# A nanobody interface on glucosamine 6-phosphate N-acetyltransferase

The surface covered by the nanobody on its target, glucosamine 6-phosphate N-acetyltransferase from Endopterygota, was made of helices and loops bearing a mix of hydrophobic, polar and charged side chains.

Target sequence: MGMEKNGNAEGKLSEYLYPPEILKRLDFSKSPAKFHPKISAVDPGEDWMIVRPLQRSDYDKGFLQLLSQLTSVGNITRKQYDDRFTKMKHSGGYYVTVIEDTRINKLIGAATLTIEQKFIHNCSLRGRLEDVVVNDTYRGKQLGKLIVVTVSLLAQELGCYKMSLDCKDKLIKFYETLGYKMEPGNSNAMNMRFDEPS

Starting nanobody (VHH): QVQLQESGGGLVQPGGSLRLSCAASGRTLIIYSASWFRQAPGKEREFVATAVFTIGITFYADSVQGRFTVSRDNAKNTVYLQMNSLKPEDTAVYYCAIEAFYDGSGPPDYWGQGTQVTVSS

The two are predicted to dock like this:
């Protein structure tokens, strides 16, 4: 029987932001992070947990609700989400990675890796870690560590010469356990705001 | 305006348990982290515990490790400190503090008024 639904629409809903196969190549032994128990992107500790790229259908899996823990997200329509997804995919260099609880079809963790092309360091790539968020009711599942290490190894796999982030002082020790190092005298975050405070 | 109210303190025997609550009220509140501090009479305020909810990590003072647990209820905008195996040395006024709108340059900490915990026979 032929497809009753538009095949492009169904394929589009399952569309990944980037090829999921690259996550299968990540070697967690390259990270200094310690997991107890040991887990990885392909073996995240539970049969119902999947680490994967963002999908177009993640609008319906609570992606924006998860992100709302970081800041104001606003009232994002499906069209706005779809348009941003499409632009990120076409531009390249956006690696939004998520953790899904497949028992309830909801996202429980996310982190964004953005790739900066550089002329310096022999026309190299630099990764930036952004928008790390987890559902903290999943105690003992090491979600924050898992998602950060996953995207850090992803940056390495993509050929980045380093991975950078900004964080609050209380998180410095956490990121140091994952292989990040603070660079004294070169760690200032400066902002110029163009919108009103909410 | 964010307002914090601690509750759940009281008198308890050694070995007992208490759960402290810290309820936040106000519009558009995103709690990135919560911390508990305590102050015994005549002593400096000391750190007890911190939870960073956005990335799911917690830190505890050595003196309470394994006995105290920080958690939250997002629906009620409330943070909890579960205190088990209480000792007389845990006697203090307990304060909660939260960080909201965390963005690296974020808003200041908000503090509650404190709740008394007394561990005595």
């Amino acid at each position: 029987m032929g497809m009753e639904k538009n095949g492009n629409a169904e394929g589009k809903l399952s569309e990944y932001l980037y090829p999921p196969e690259i996550l299968k190549r990540l070697d967690f032994s390259k990270s200094p992070a310690k997991f107890h128990p040991k887990i990885s992107a392909v073996d995240p500790g539970e049969d119902w947990m999947i680490v994967r790229p963002l999908q177009r259908s993640d609008y319906d899996k609570g992606f924006l609700q998860l992100l709302s823990q970081l800041t104001s997200v606003g009232n994002i329509t499906r069209k706005q989400y779809d348009d941003r997804f499409t632009k990120m995919k076409h531009s390249g260099g956006y690696y939004v990675t998520v953790i899904e609880d497949t028992r309830i079809n909801k996202l429980i963790g996310a982190a964004t890796l953005t790739i900066e092309q550089k002329f310096i360091h022999n026309c190299s790539l630099r990764g930036r870690l952004e928008d790390v968020v987890v559902n903290d009711t999943y105690r003992g599942k090491q979600l924050g560590k898992l998602i950060v290490v996953t995207v850090s190894l992803l940056a390495q796999e993509l050929g980045c010469y380093k991975m950078s982030l900004d964080c609050k002082d209380k998180l410095i020790k956490f990121y140091e356990t994952l292989g990040y190092k603070m660079e004294p005298g070169n760690s200032n975050a400066m902002n110029m705001r163009f919108d009103e405070p909410s | 305006q964010v307002q914090l109210q601690e509750s759940g303190g009281g008198l308890v025997q050694p070995g007992g348990s208490l759960r402290l609550s810290c309820a936040a009220s106000g519009r558009t509140l995103i709690i990135y982290s919560a911390s508990w501090f305590r102050q015994a009479p005549g002593k400096e305020r000391e750190f007890v515990a911190t939870a960073v909810f956005t990335i799911g990590i917690t830190f505890y003072a050595d003196s309470v490790q394994g006995r105290f647990t920080v958690s939250r209820d997002n629906a009620k905008n409330t943070v909890y400190l579960q205190m088990n195996s209480l000792k007389p040395e845990d006697t203090a006024v307990y304060y909660c503090a939260i960080e909201a709108f965390y963005d690296g340059s974020g808003p200041p900490d908000y503090w509650g008024q404190g709740t008394q915990v007394t561990v005595s026979s």

On the target, the helical parts included Q69, L70, K170, L171 and F174, and the loops included T71, S72, V132, V134, D136, K168 and R193. All structures and binding outcomes were computed from models of the complex rather than measured. Residues were numbered sequentially along each chain, without an antibody scheme. Each candidate was made by mutating the current lead, initially the starting nanobody, which had no reliably predicted position on the target.

## The binder's three CDR loops

The CDR1 candidate I30F/Y32E/S33L was predicted to bind more weakly than the starting design. It added hydrophobic bulk at two positions and replaced an aromatic ring with an acid. Neither design could be placed reliably, so contacts offered no explanation.

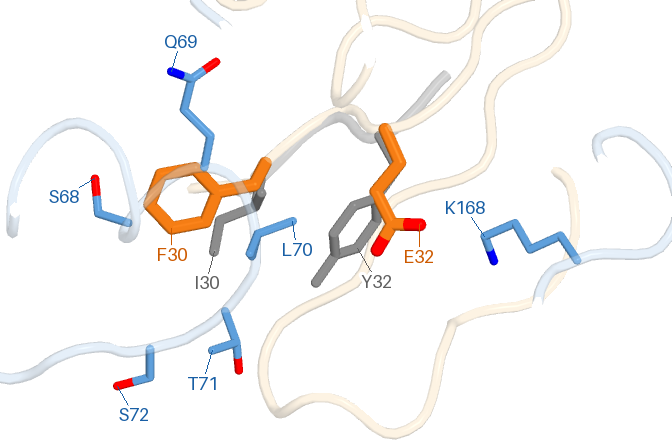
I30F and Y32E are shown with target Q69, L70 and K168, with old side chains in gray, new ones in orange and target residues in blue. These views use one predicted model apiece and draw its polar contacts as dashes; the description keeps to bonds found in a majority of the models.

T54I, in CDR2, left predicted binding about the same and was not kept. Exchanging a hydroxyl for more hydrocarbon left the nanobody's placement unresolved.

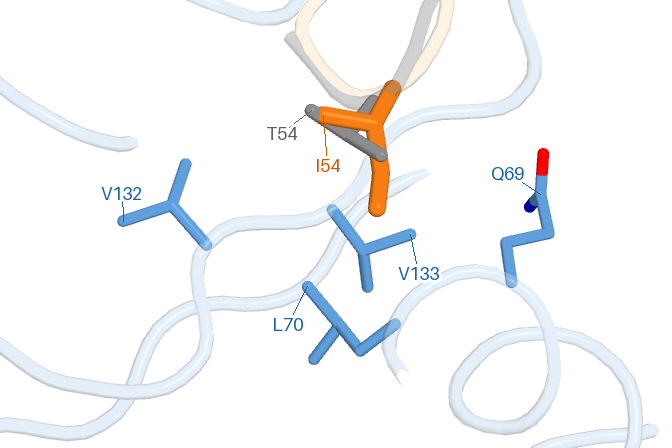
T54I is shown with target Q69, L70, V132 and V133.

I55L/G106E was predicted to boost binding and became the current lead. A defined complex emerged, in which L55 in CDR2 nestled against target V132, L171 and F174, and E106 in CDR3 formed a salt bridge with target K168. Leucine branches farther from the backbone than isoleucine and may have fitted this hydrophobic patch better, while glutamate supplied a complementary charge. Their contributions could not be separated.

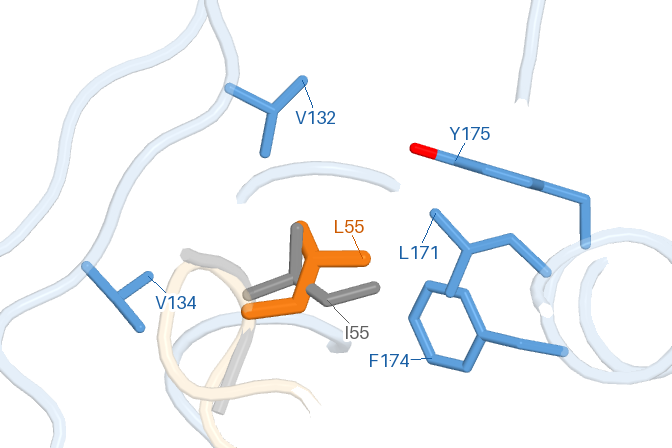
I55L is shown with target V132, L171 and F174.

## CDR2 and the target surface from D136 to F174

With F53R in CDR2, the nanobody was predicted to bind far more weakly. F53 had rested against target D136, whereas the mutant had no dependable binding mode. Although arginine might seem a natural partner for aspartate, the result suggested that the ring's shape and packing mattered more than an opposite charge.

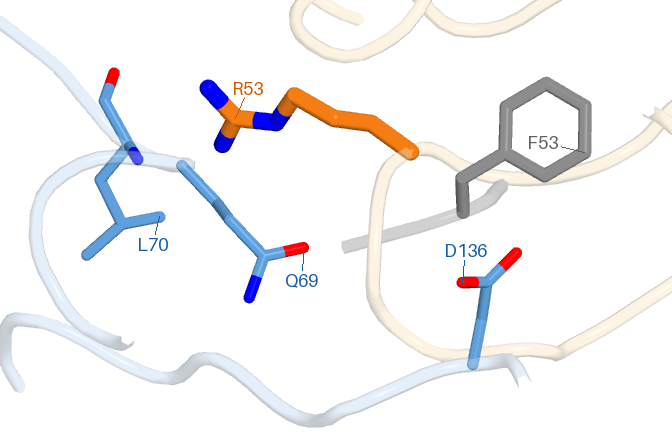
F53R is overlaid on the earlier design's pose, with target Q69, L70 and D136.

F53S/T54S was predicted to diminish binding sharply. In the current lead, F53 met target D136, and its neighbor T54 lay against target L70 while making a backbone-to-backbone hydrogen bond with target V134. With two serines, the placement became uncertain. Serine retains the backbone groups needed for that bond, so lost side-chain packing was a plausible cause.

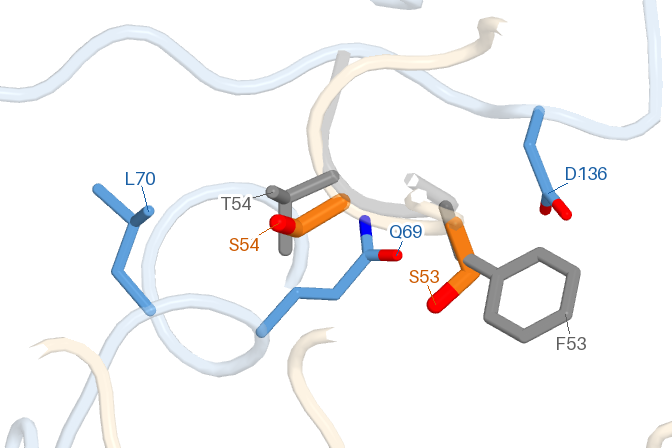
F53S and T54S are overlaid on the earlier design's pose, with target Q69, L70 and D136.

The pair F59A/P107F was predicted to be damaging. F59 in CDR2 had grazed target K170 and F174, and P107 in CDR3 had just reached target K168. Light as those contacts were, the candidate could no longer be positioned with confidence, perhaps because one or both original residues also supported loop shape.

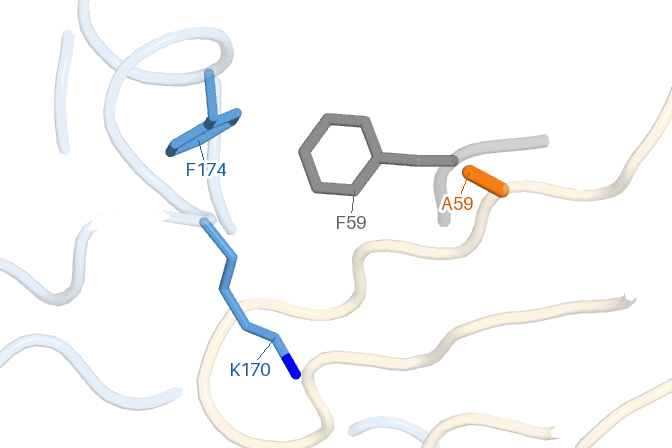
F59A is shown with target K170 and F174.

## CDR1, its neighboring loops and target Q69 and L70

Y32K, in CDR1, was predicted to bind more tightly and was carried forward. Like the tyrosine, the lysine lay against target L70 and hydrogen-bonded to its backbone, roles that suit a long aliphatic chain ending in a hydrogen-bond donor. Elsewhere, binder E106 lost its salt bridge with target K168, so the contacts did not readily explain the gain.

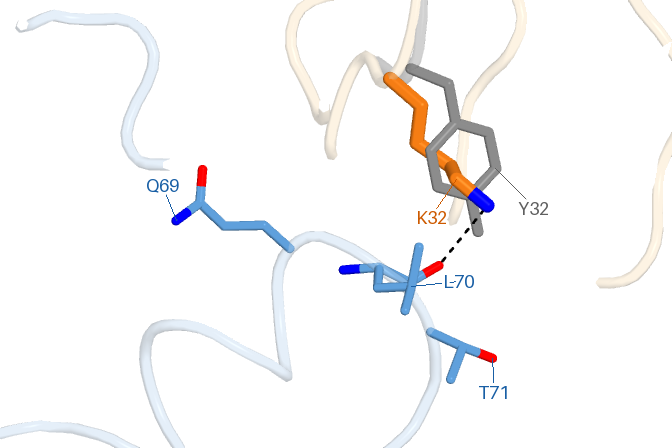
Y32K is shown with target Q69, L70 and T71.

The nearby mutation I30T was predicted to be tolerated, with essentially no change in binding, and the current lead stayed. Both residues leaned on target Q69, suggesting that this polar neighbor accepted either branched side chain.

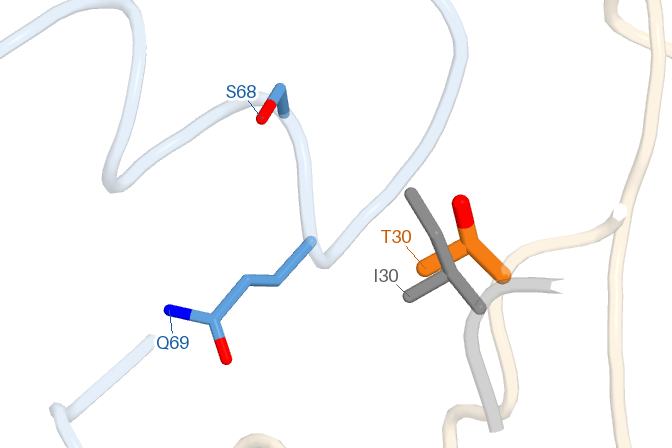
I30T is shown with target S68 and Q69.

I30T/Y102P/D103P was predicted to diminish binding. Binder position 30 still met target Q69. In CDR3, position 102 made no persistent contact before or after, and position 103 lost a glancing contact with target S72. Because I30T alone had been neutral, the cost probably came from one or both prolines, which restrict backbone geometry.

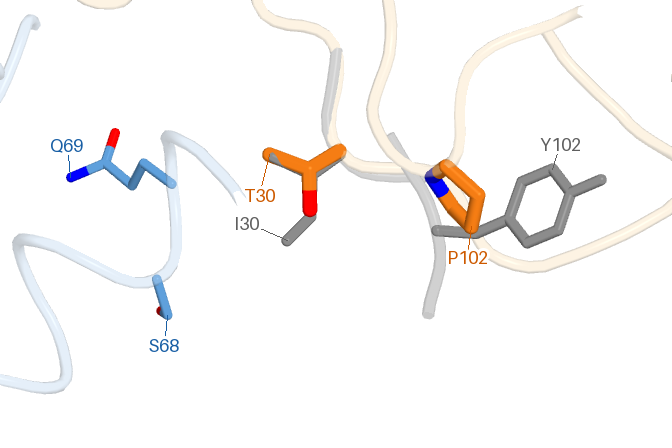
I30T and Y102P are shown with target S68 and Q69.

The CDR2 candidate F53A/I57F/F59Q was predicted to bind more weakly. Binder positions 53 and 57 kept their respective partners, target D136 and F174, while position 59 shifted from target F174 to K173. Losing either original ring could have thinned the packing, although a poor fit of the new ring at 57 was also possible.

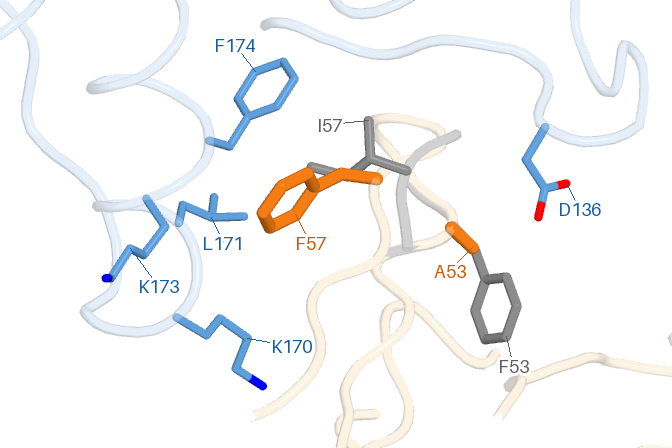
I57F and F53A are shown with target D136, K173 and F174.

I30T/P108E was predicted to be advantageous, and both mutations entered the current lead. T30 preserved the contact with target Q69, and position 108 in CDR3 had no stable target partner as either residue. Elsewhere, binder T54 gained packing against target Q69, and binder D109 gained a salt bridge with target K168. Since I30T alone had changed little, P108E was the likelier contributor, possibly by freeing CDR3 to rearrange.

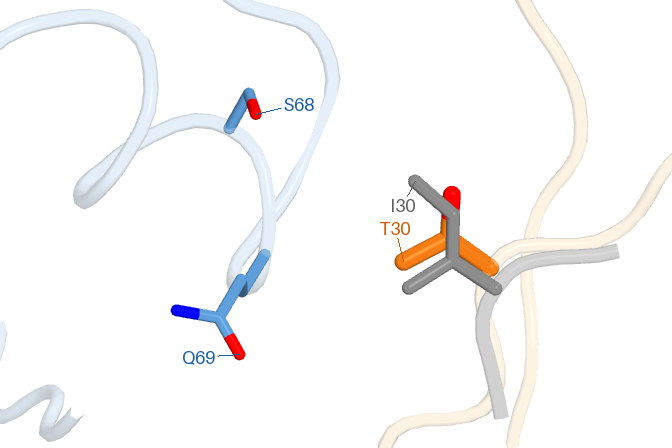
I30T is shown with target S68 and Q69.

## The CDR2 turn beside target V134 and D136

For L55I/G56K/F59Y, all in CDR2, the prediction was weaker binding. I55 retained leucine's hydrophobic partners. G56 had only brushed target V134, whereas K56 lay along target D136, Y138 and R139 and hydrogen-bonded to the D136 backbone. Y59 replaced light contacts with packing against target K173 and F174 and a hydrogen bond to the F174 backbone, and binder V52 met target K170. However, binder E99 lost its salt bridges with target K168 and K170, which may have outweighed these additions.

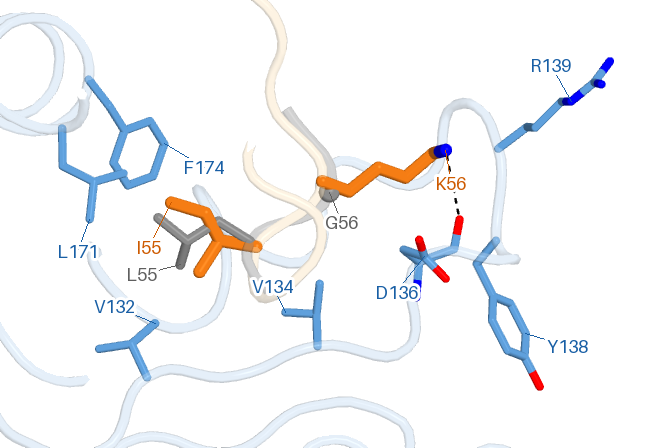
L55I and G56K are shown with target V132, D136, R139 and F174.

G56A/A100G/D103P was predicted to boost binding and became the current lead. A56 settled against target D136, where glycine had only skimmed target V134. In CDR3, position 100 remained without a lasting contact, and P103 touched target S72 as lightly as the aspartate had. The added methyl group may have filled a small gap, but altered CDR3 flexibility could also have contributed. Proline at 103 was evidently acceptable in this combination.

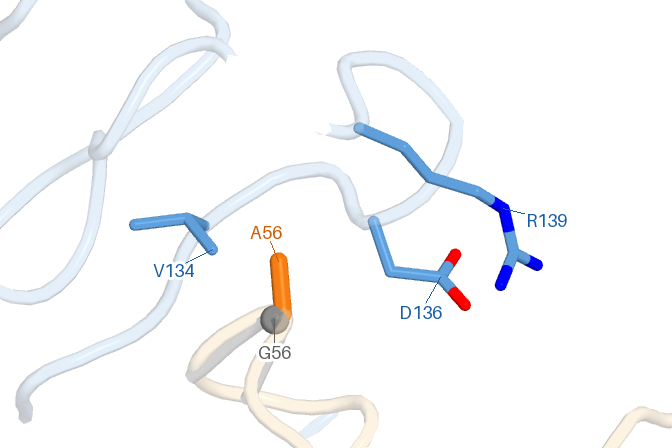
G56A is shown with target V134, D136 and R139.

A56Y/P107N was predicted to be severely damaging. Y56 kept the contact with target D136 and added packing and a hydrogen bond with target R139. In CDR3, position 107 traded faint contacts with target L70 and T71 for one with target K168. Binder V52 gained contact with target K170, but binder F53 lost its packing against target D136. The bulky tyrosine may have displaced F53, although removing the proline could also have been costly.

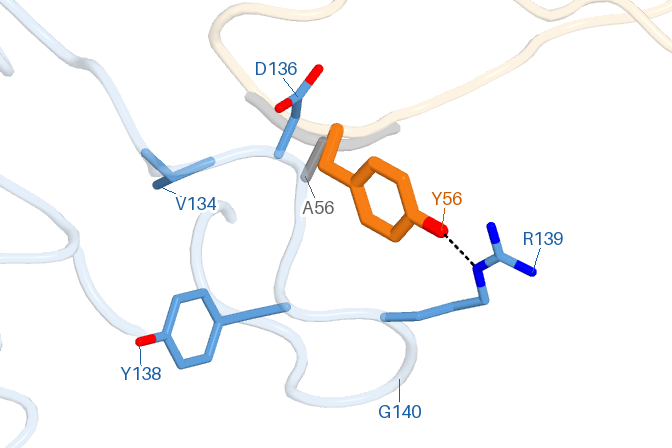
A56Y is shown with target D136, Y138 and R139.

## Around target K168 and K170

The candidate A56G/E99I/P107E was predicted to bind much more weakly. In CDR3, I99 still lay against target K168 but could not reproduce glutamate's salt bridges with target K168 and K170. E107 formed its own bridge to K168, replacing proline's faint contacts, while binder D109 lost its bridge. In CDR2, G56 only grazed target V134 and D136, and T54 lost contact with target Q69. Reduced charge pairing and looser packing were both plausible causes.

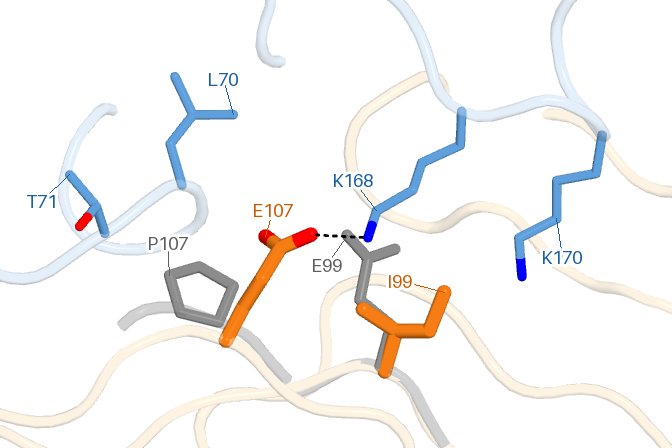
E99I and P107E are shown with target L70, T71, K168 and K170.

S33N, in CDR1, was predicted to be tolerated without a clear gain and was not adopted. Asparagine kept serine's hydrogen bond to target K170 and added packing against it, and binder S35 also gained a hydrogen bond to that lysine. Binder E99 lost its salt bridge with K170, suggesting a roughly even exchange.

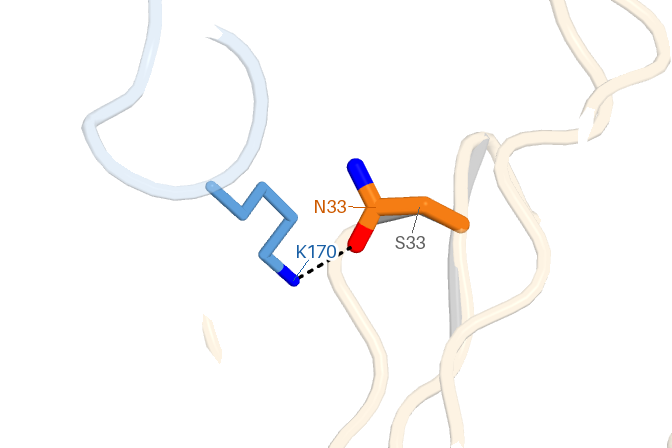
S33N is shown with target K170.

## The whole interface

The best design carried I30T/Y32K/I55L/G56A/A100G/D103P/G106E/P108E. It was predicted to bind far more tightly than the starting nanobody, and its interface was modelled with moderate confidence.

Final sequence: QVQLQESGGGLVQPGGSLRLSCAASGRTLTIKSASWFRQAPGKEREFVATAVFTLAITFYADSVQGRFTVSRDNAKNTVYLQMNSLKPEDTAVYYCAIEGFYPGSEPEDYWGQGTQVTVSS

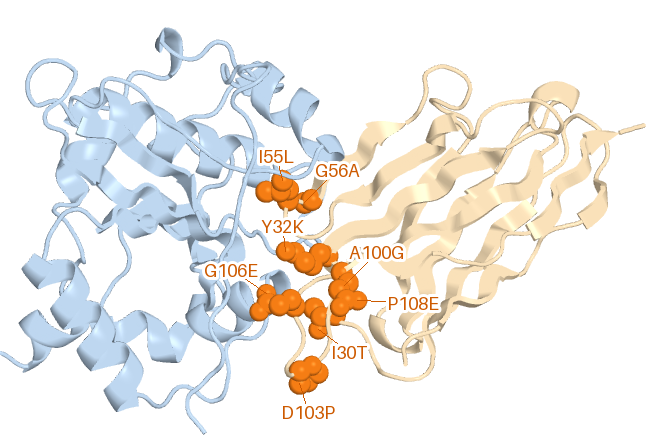
The final complex is shown with the target in pale blue, the binder in pale orange and side chains that differ from the start as orange spheres.

The predictions favored a largely hydrophobic CDR2 at the center of the interface. Leucine at 55 met target V132, L171 and F174, with binder I57 and F59 also covering F174. A phenyl ring at 53 and a small alanine at 56 lay against target D136, which also paired with binder framework residue R72. Binder T54 combined compact packing with a backbone hydrogen bond to target V134.

Around this center, the favored design presented CDR3 acids to basic target residues: E99 to K168 and K170, D109 to K168, and E106 to R193. Binder F101 covered target Q69, L70 and T71. In CDR1, lysine was preferred to tyrosine at 32, beside target L70, while position 30 accepted isoleucine or threonine and position 33 accepted serine or asparagine.

The predictions argued most directly against replacing F53 with arginine. They also disfavored combinations that put a large residue at 56, replaced F53, F59 or P107, introduced adjacent CDR3 prolines or broke both E99 salt bridges. Extra contacts did not reliably improve predicted binding when established ones were lost.